# Nanobody variants on a strand-rich face of a bacterial methyltransferase

The surface covered by the binder is mostly strand, with a neighbouring loop and helix along its border. It mixes several arginines with apolar, aromatic and small polar side chains. It belongs to a bacterial protein-L-isoaspartate O-methyltransferase, an enzyme family that helps repair damaged aspartyl residues in proteins. The binder is a nanobody, a single antibody domain. Every structure and outcome below was computed by a model, and none is an experimental result.

Target sequence: MTGEGGRRPDPLERADDVAQAMRDLDRRAFLPPDQRPHAHEDRPLPLGHGLTCSQPSTVATMLRRLHVPVGARVLDVGSGSGWTTALLARLVGPRGEVLGLELDPGLAQWGAGNLAATRQPWARIEPATPGVLGREVPGGWSRVLVSAAAPRLPDALLRQVADGGRVVLPVRTTLWVVERRGETFVHRRLGSYAFVPLR

Starting nanobody sequence: QVQLQESGGGLVQPGGSLRLSCTASESILSFDSVGWYRQISGKERELVARIIIRLGKIDYSDSVKGRFTITRDNTKNTVYLQMNSLKRGDTAVYYCNAIKDRGEIIITIWGQGTQVTVSS

Residues are numbered sequentially along each chain. In the starting design, CDR3 did most of the work. Binder residues Glu104, Ile106 and Thr108 paired backbone to backbone with target Arg189, His187 and Phe185, as did framework Trp110 with target Glu183. Between them, Ile105 lay against target Arg188, Ile106 against Trp176 and His187, Ile107 against Val186, and Ile109 against Thr184. At the border, the side chain of binder Gln1 bonded to the backbone of target Arg181, and binder Arg45 sat against target Arg159 despite their like charges.

## T108S + I109S

This variant shortened two neighbouring CDR3 side chains, and its predicted effect was positive. Ser108 kept the backbone pairing with target Phe185 but lost the bond Thr108 had made to His187. Ser109 replaced apolar contact with target Thr184 by a hydrogen bond. A likely reason is that a small polar side chain suits polar Thr184 better than isoleucine, though the two mutations were not separated. Both were carried forward.

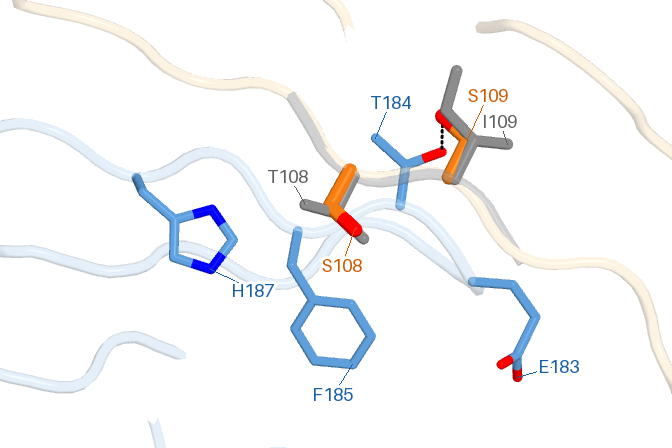
Close-up of T108S and I109S near target Glu183, Thr184, Phe185 and His187, with the old side chains gray, the new ones orange and the target's residues blue. The close-ups each come from a single predicted structure, whose polar contacts are dashed; the discussion ignores those that don't recur across predictions.

## E104D + I105Y + I107W + S108Q

Four CDR3 mutations were made together, and the predicted effect was strongly negative. Asp104 lost the backbone pairing with target Arg189. Tyr105 stayed against Arg188 and added a hydrogen bond, Trp107 reached Thr184 as well as Val186, and Gln108 kept its pairing with Phe185. Larger side chains therefore brought more contact without a better prediction, perhaps because they were too bulky for this face. The best design so far was unchanged.

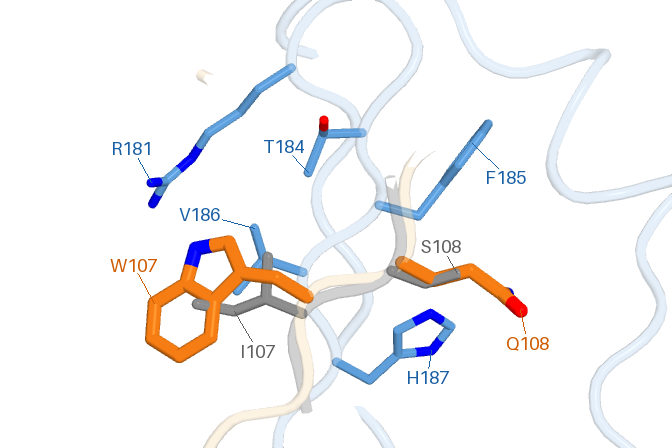
Close-up of S108Q and I107W near target Arg181, Thr184, Phe185, Val186 and His187.

## I106Y + S108G

The predicted effect was negative by a wide margin for this pair, and the best design so far stood. Ile106 had rested against target Trp176; Tyr106 leaned on His187 instead, while its backbone bonds to His187 remained. Gly108 kept the backbone pairing with Phe185. The whole binder also shifted in the model. Tyrosine's size may have been hard to fit at 106, but the glycine could have contributed too.

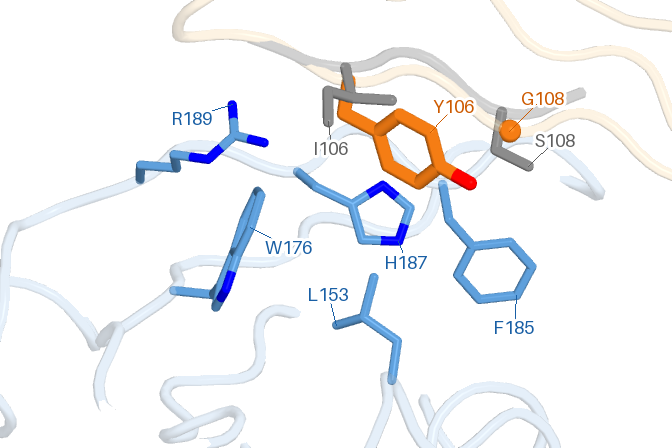
Close-up of I106Y and S108G near target Leu153, Trp176, Phe185, His187 and Arg189.

## V34M + I107E + S108D + S109I

Here one CDR1 mutation joined three in CDR3, with a strongly negative predicted effect. Position 34 had no steady target contact before or after. Glu107 made only slight contact where Ile107 had covered target Val186, Asp108 kept its backbone pairing and met His187, and Ile109 traded the hydrogen bond to Thr184 for apolar contact. One backbone bond from Ile106 to His187 also went. Placing a charge beside apolar Val186 is a plausible cause, but not an isolated one. None of the four was kept.

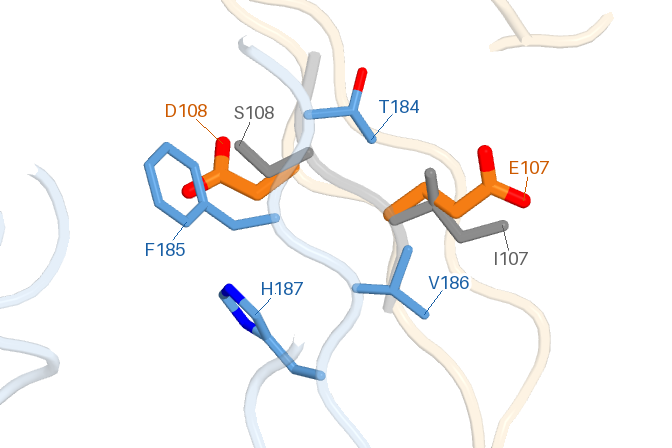
Close-up of S108D and I107E near target Thr184, Phe185, Val186 and His187.

## G103L + I107Q + S108Y + S109T

Against the best design so far, the predicted effect was again negative, and large. Much of the interface looked intact: Leu103 kept a backbone bond to target Arg189, Gln107 still lay against Val186, and Thr109 kept the hydrogen bond to Thr184. Tyr108 added contact with Leu153 and His187, while Ile106 lost one backbone bond to His187. The bulk of Tyr108 may have cost more than its contacts returned, though four mutations changed at once. The previous best was retained.

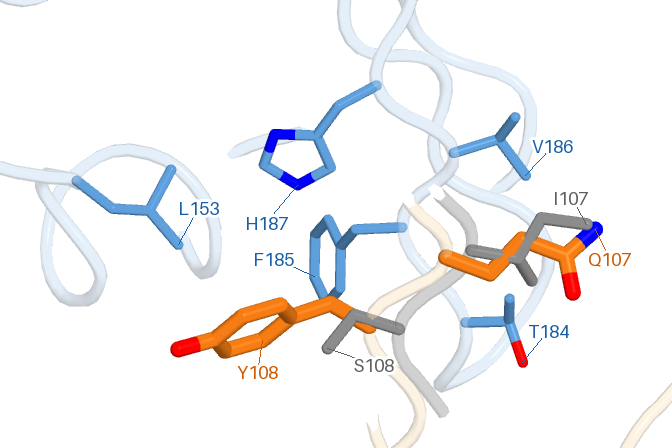
Close-up of S108Y and I107Q near target Leu153, Thr184, Phe185, Val186 and His187.

## E104D + I106D

Two aspartates entered CDR3, and the predicted effect was strongly negative. The model no longer settled on a reliable binding arrangement, so no new contacts can be described. What was at stake was the backbone pairing of Glu104 with target Arg189, and the apolar contact of Ile106 with Trp176 alongside its backbone bonds to His187. A charged side chain in place of isoleucine beside Trp176 is a reasonable suspect. The best design so far did not change.

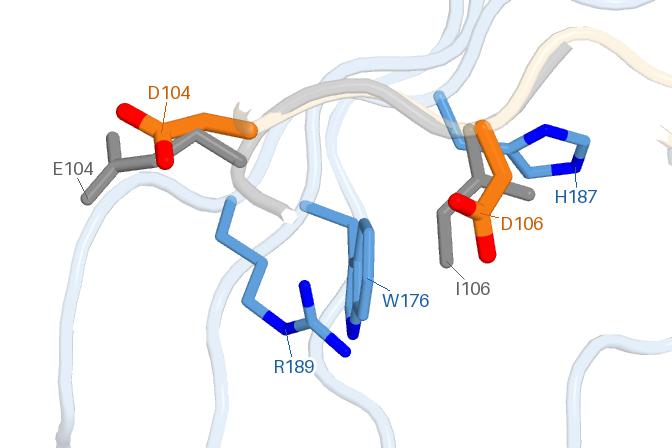
Close-up of I106D and E104D, laid onto the earlier design's pose, near target Trp176, His187 and Arg189.

## E104P + I105V + I106L + S108L

These four mutations had a strongly negative predicted effect, so the best design so far remained in place. Pro104 kept the backbone pairing with target Arg189. Val105 made only light contact around Arg188, whereas Leu106 held Trp176 and added His187, which Leu108 also touched. The added apolar contact did not help. At 108, a large greasy side chain may suit the site less than small, polar serine, but the contacts do not settle which mutation did the harm.

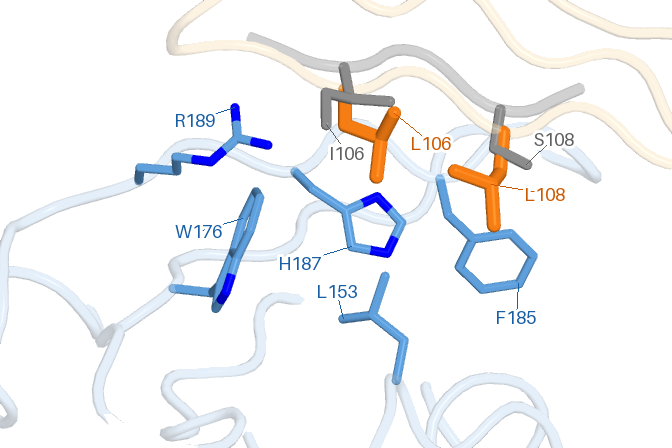
Close-up of I106L and S108L near target Leu153, Trp176, Phe185, His187 and Arg189.

## E104Y + S109Y

With tyrosine at both positions, the predicted effect was plainly negative. Tyr104 kept the backbone pairing with target Arg189 and gained side-chain contact with it. Tyr109 lay against Thr184 but lost the hydrogen bond made by Ser109, and binder Gln1 lost its own contact with Thr184. The size of Tyr109 may have crowded this small polar spot. Neither tyrosine was carried forward.

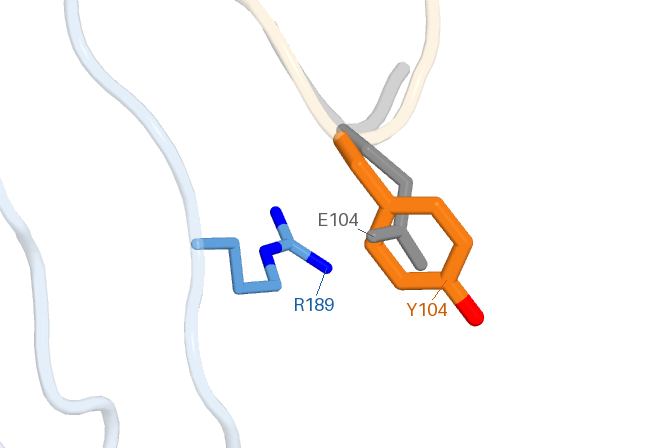
Close-up of E104Y near target Arg189.

## I106L + I107K + S108Y + S109Y

The predicted effect of this four-mutation variant was strongly negative, and no dependable pose emerged. The contacts at risk were those of Ile106 with target Trp176 and His187, Ile107 with Val186, Ser108 with Phe185 and Ser109 with Thr184. Lysine in place of the isoleucine facing apolar Val186 may have been one problem, as a charge is poorly matched there. The best design so far was left as it was.

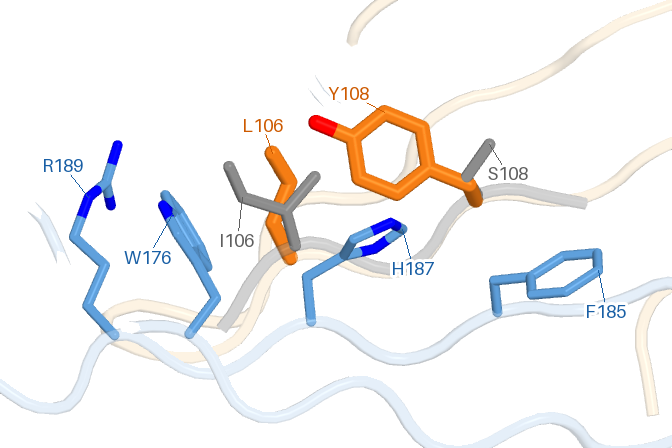
Close-up of I106L and S108Y, laid onto the earlier design's pose, near target Trp176, Phe185, His187 and Arg189.

## I105T + S108F

Changing these two positions gave a strongly negative predicted effect. Thr105 made only glancing contact around target Arg188, where Ile105 had lain firmly. Phe108 kept the backbone pairing with Phe185 and added contact with His187, and binder Trp110 gained contact with Glu183. The bulk of phenylalanine at 108 may have been unwelcome, but the weakened contact at 105 is tangled up with it. The earlier sequence was kept.

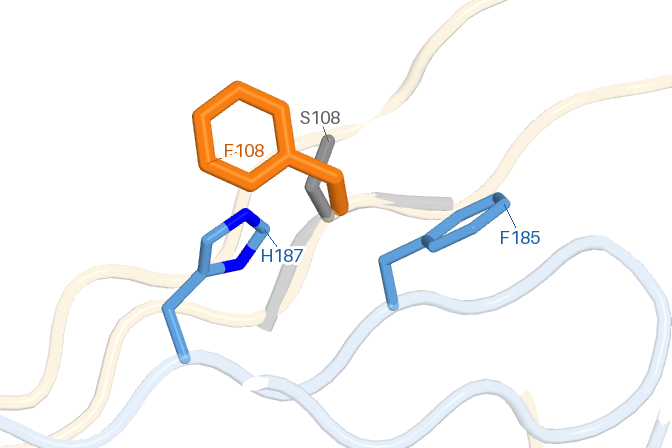
Close-up of S108F near target Phe185 and His187.

## D32N + I52E

This variant moved to CDR1 and CDR2, and its predicted effect was positive. Neither position made steady contact with the target before or after mutation, so the contacts do not explain the gain. Nor can it be assigned to Asn32 or Glu52 alone. Both became part of the best design so far.

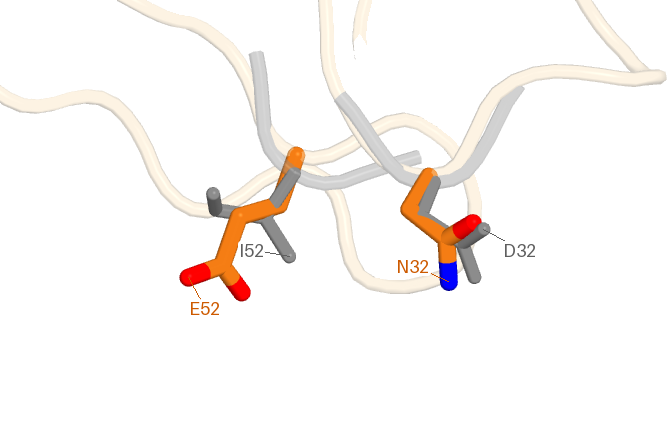
Close-up of D32N and I52E, with no target residue close enough to be drawn.

## L55S + K100R + R102D + I105A

One CDR2 and three CDR3 mutations together had a positive predicted effect. Positions 55, 100 and 102 had no steady target contact in either version. Ala105 still lay against target Arg188, and binder Gln1 gained a hydrogen bond to Thr184. Against that, the backbone bonds of Gly103 and Glu104 to Arg189 disappeared. Evidently the model could do without them, but the contacts do not show which mutation helped. All four were carried forward.

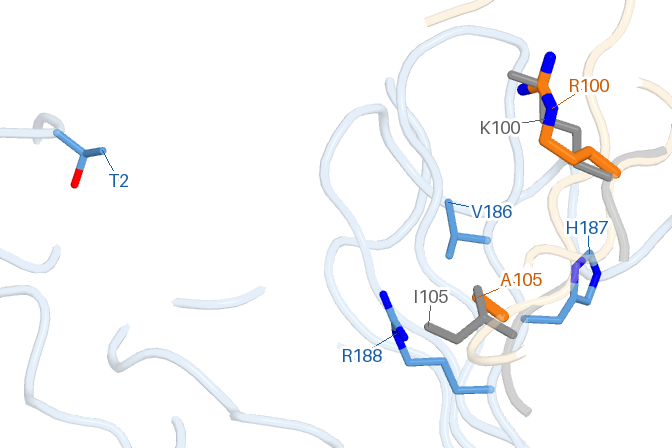
Close-up of I105A and K100R near target Thr2, Val186, His187 and Arg188.

## E104Q + S108D

Relative to the updated best design so far, the predicted effect was plainly negative. Glu104 by now touched target Arg188 only lightly, and Gln104 did little more, brushing His187 too. Asp108 kept its backbone pairing with Phe185 and added side-chain contact there. Elsewhere, Gln1 lost its hydrogen bond to Thr184 and Glu44 its contact with Ala156. A charge against apolar Phe185 is a possible cause. Neither mutation was kept.

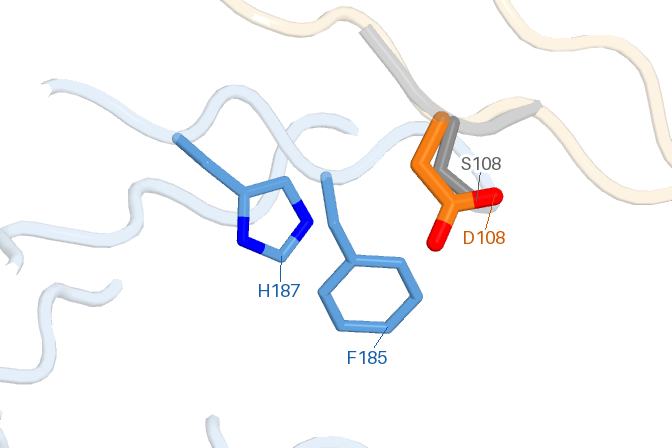
Close-up of S108D near target Phe185 and His187.

## A105I + S109I

This pair restored the starting residues at both positions, and the predicted effect was plainly negative. Ile105 lay against target Arg188, as Ala105 had. Ile109 exchanged the hydrogen bond to Thr184 for apolar contact, and Gln1 lost its bond to the same threonine. Loss of polar matching at Thr184 is the likelier reason, although the two changes were not separated. Alanine and serine stayed.

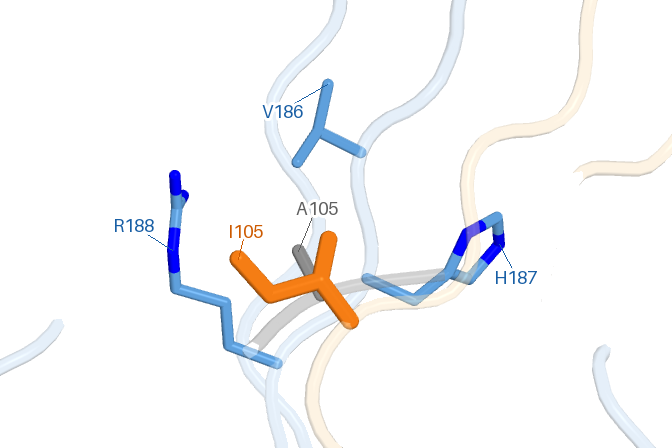
Close-up of A105I near target Val186, His187 and Arg188.

## I107L + S108L

Two leucines side by side gave a plainly negative predicted effect. Leu107 kept contact with target Val186 and extended to Thr184; Leu108 kept its backbone pairing with Phe185 and reached His187. As contact grew rather than shrank, lost contact cannot explain the result. The larger, apolar side chain at 108 may be the poorer fit. The best design so far held its place.

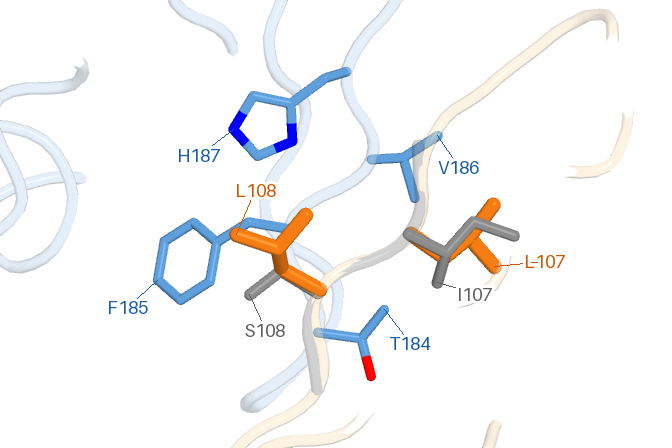
Close-up of S108L and I107L near target Thr184, Phe185, Val186 and His187.

## A105D + I106G + I107V + S108R

The predicted effect of these four mutations was strongly negative, and the model gave no trustworthy pose. That left the former contacts with target Arg188, Trp176, His187, Val186 and Phe185 unsupported. Glycine has no side chain to replace the isoleucine that had met Trp176, which may have mattered, but three other changes came with it. Nothing was carried forward.

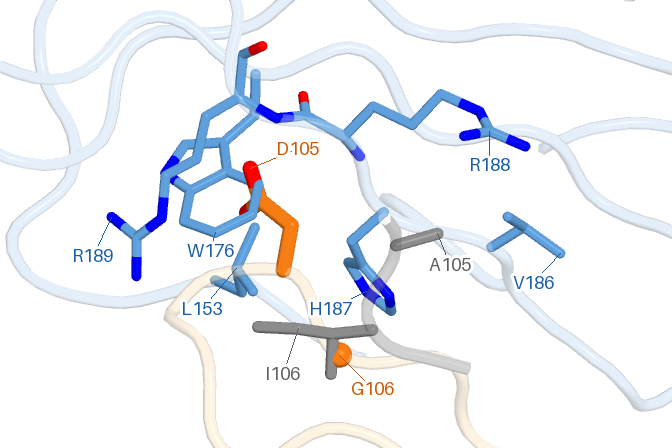
Close-up of I106G and A105D, laid onto the earlier design's pose, near target Leu153, Trp176, Val186, His187, Arg188 and Arg189.

## E104D + I107F + S108H + S109A

For this variant the predicted effect was strongly negative, even though Asp104 formed a salt bridge with target Arg188. Phe107 touched Thr184 as well as Val186, and His108 added contact with His187. Ala109, however, lost the hydrogen bond to Thr184 and made only slight contact. Ile106 lost a backbone bond to His187, and Glu44 its contact with Ala156. Alanine cannot replace serine's side-chain hydrogen bond, a plausible part of the loss. The best design so far was not replaced.

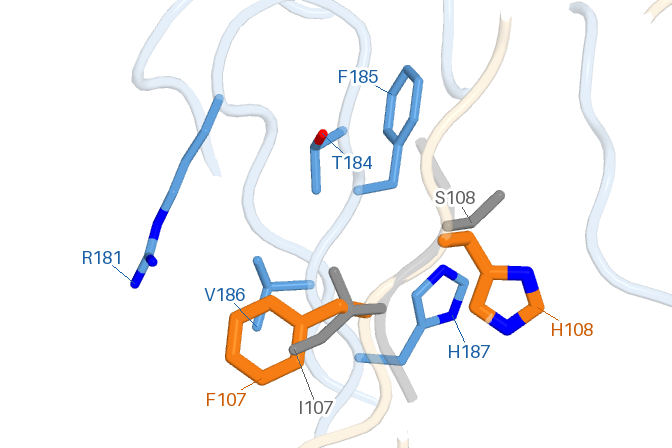
Close-up of S108H and I107F near target Arg181, Thr184, Phe185, Val186 and His187.

## The resulting design

The best design overall combined T108S + I109S, D32N + I52E and L55S + K100R + R102D + I105A. Compared with the start, its predicted effect was strongly positive, and the model was confident in its interface.

Best nanobody sequence: QVQLQESGGGLVQPGGSLRLSCTASESILSFNSVGWYRQISGKERELVARIEIRSGKIDYSDSVKGRFTITRDNTKNTVYLQMNSLKRGDTAVYYCNAIRDDGEAIISSWGQGTQVTVSS

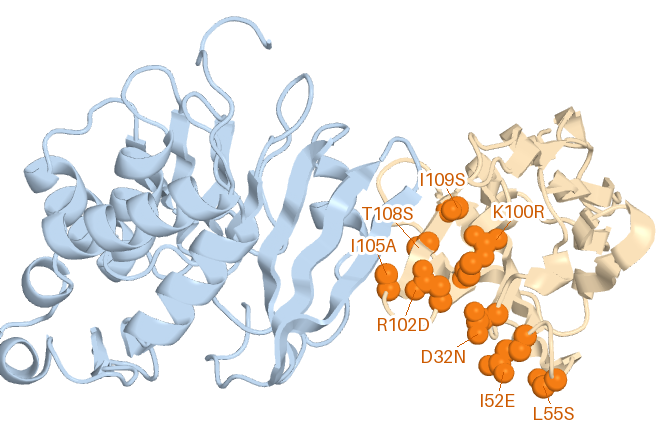
The whole complex, with the target pale blue, the binder pale orange and the side chains that differ from the start shown as orange spheres.

## What this target wants from a binder

The predictions favor a CDR3 strand that pairs with the target's backbone at His187 and Phe185, continued by framework Trp110 at Glu183. Pairing alone was not enough: many variants kept it and still fared worse.

At 106 and 107, the predictions favor isoleucine, an apolar side chain of moderate size, facing target Trp176 and Val186. Charged, polar, larger and smaller replacements all appeared in losing variants, as did leucine, but always with other mutations. At 108 and 109, they favor serine. Bulky or charged residues at 108 never came out ahead, and at 109 the hydrogen bond to target Thr184 seems worth keeping. Thr109 kept it and still lost in company, so that bond is no guarantee.

At 105, alanine was enough beside target Arg188 in the best design, though its own share of the gain is unknown. Glutamate at 104 outlasted every replacement tried, again without a clean single test. Gln1 and Glu44 supported the border at target Arg181, Thr184 and Ala156. Arg45, close to like-charged Arg159, was never varied.

Asn32, Glu52, Ser55, Arg100 and Asp102 came with predicted gains but no steady contact, so they are worth keeping without a claimed mechanism. Above all, the predictions advise against filling this face with bulk or charge simply to gain contacts.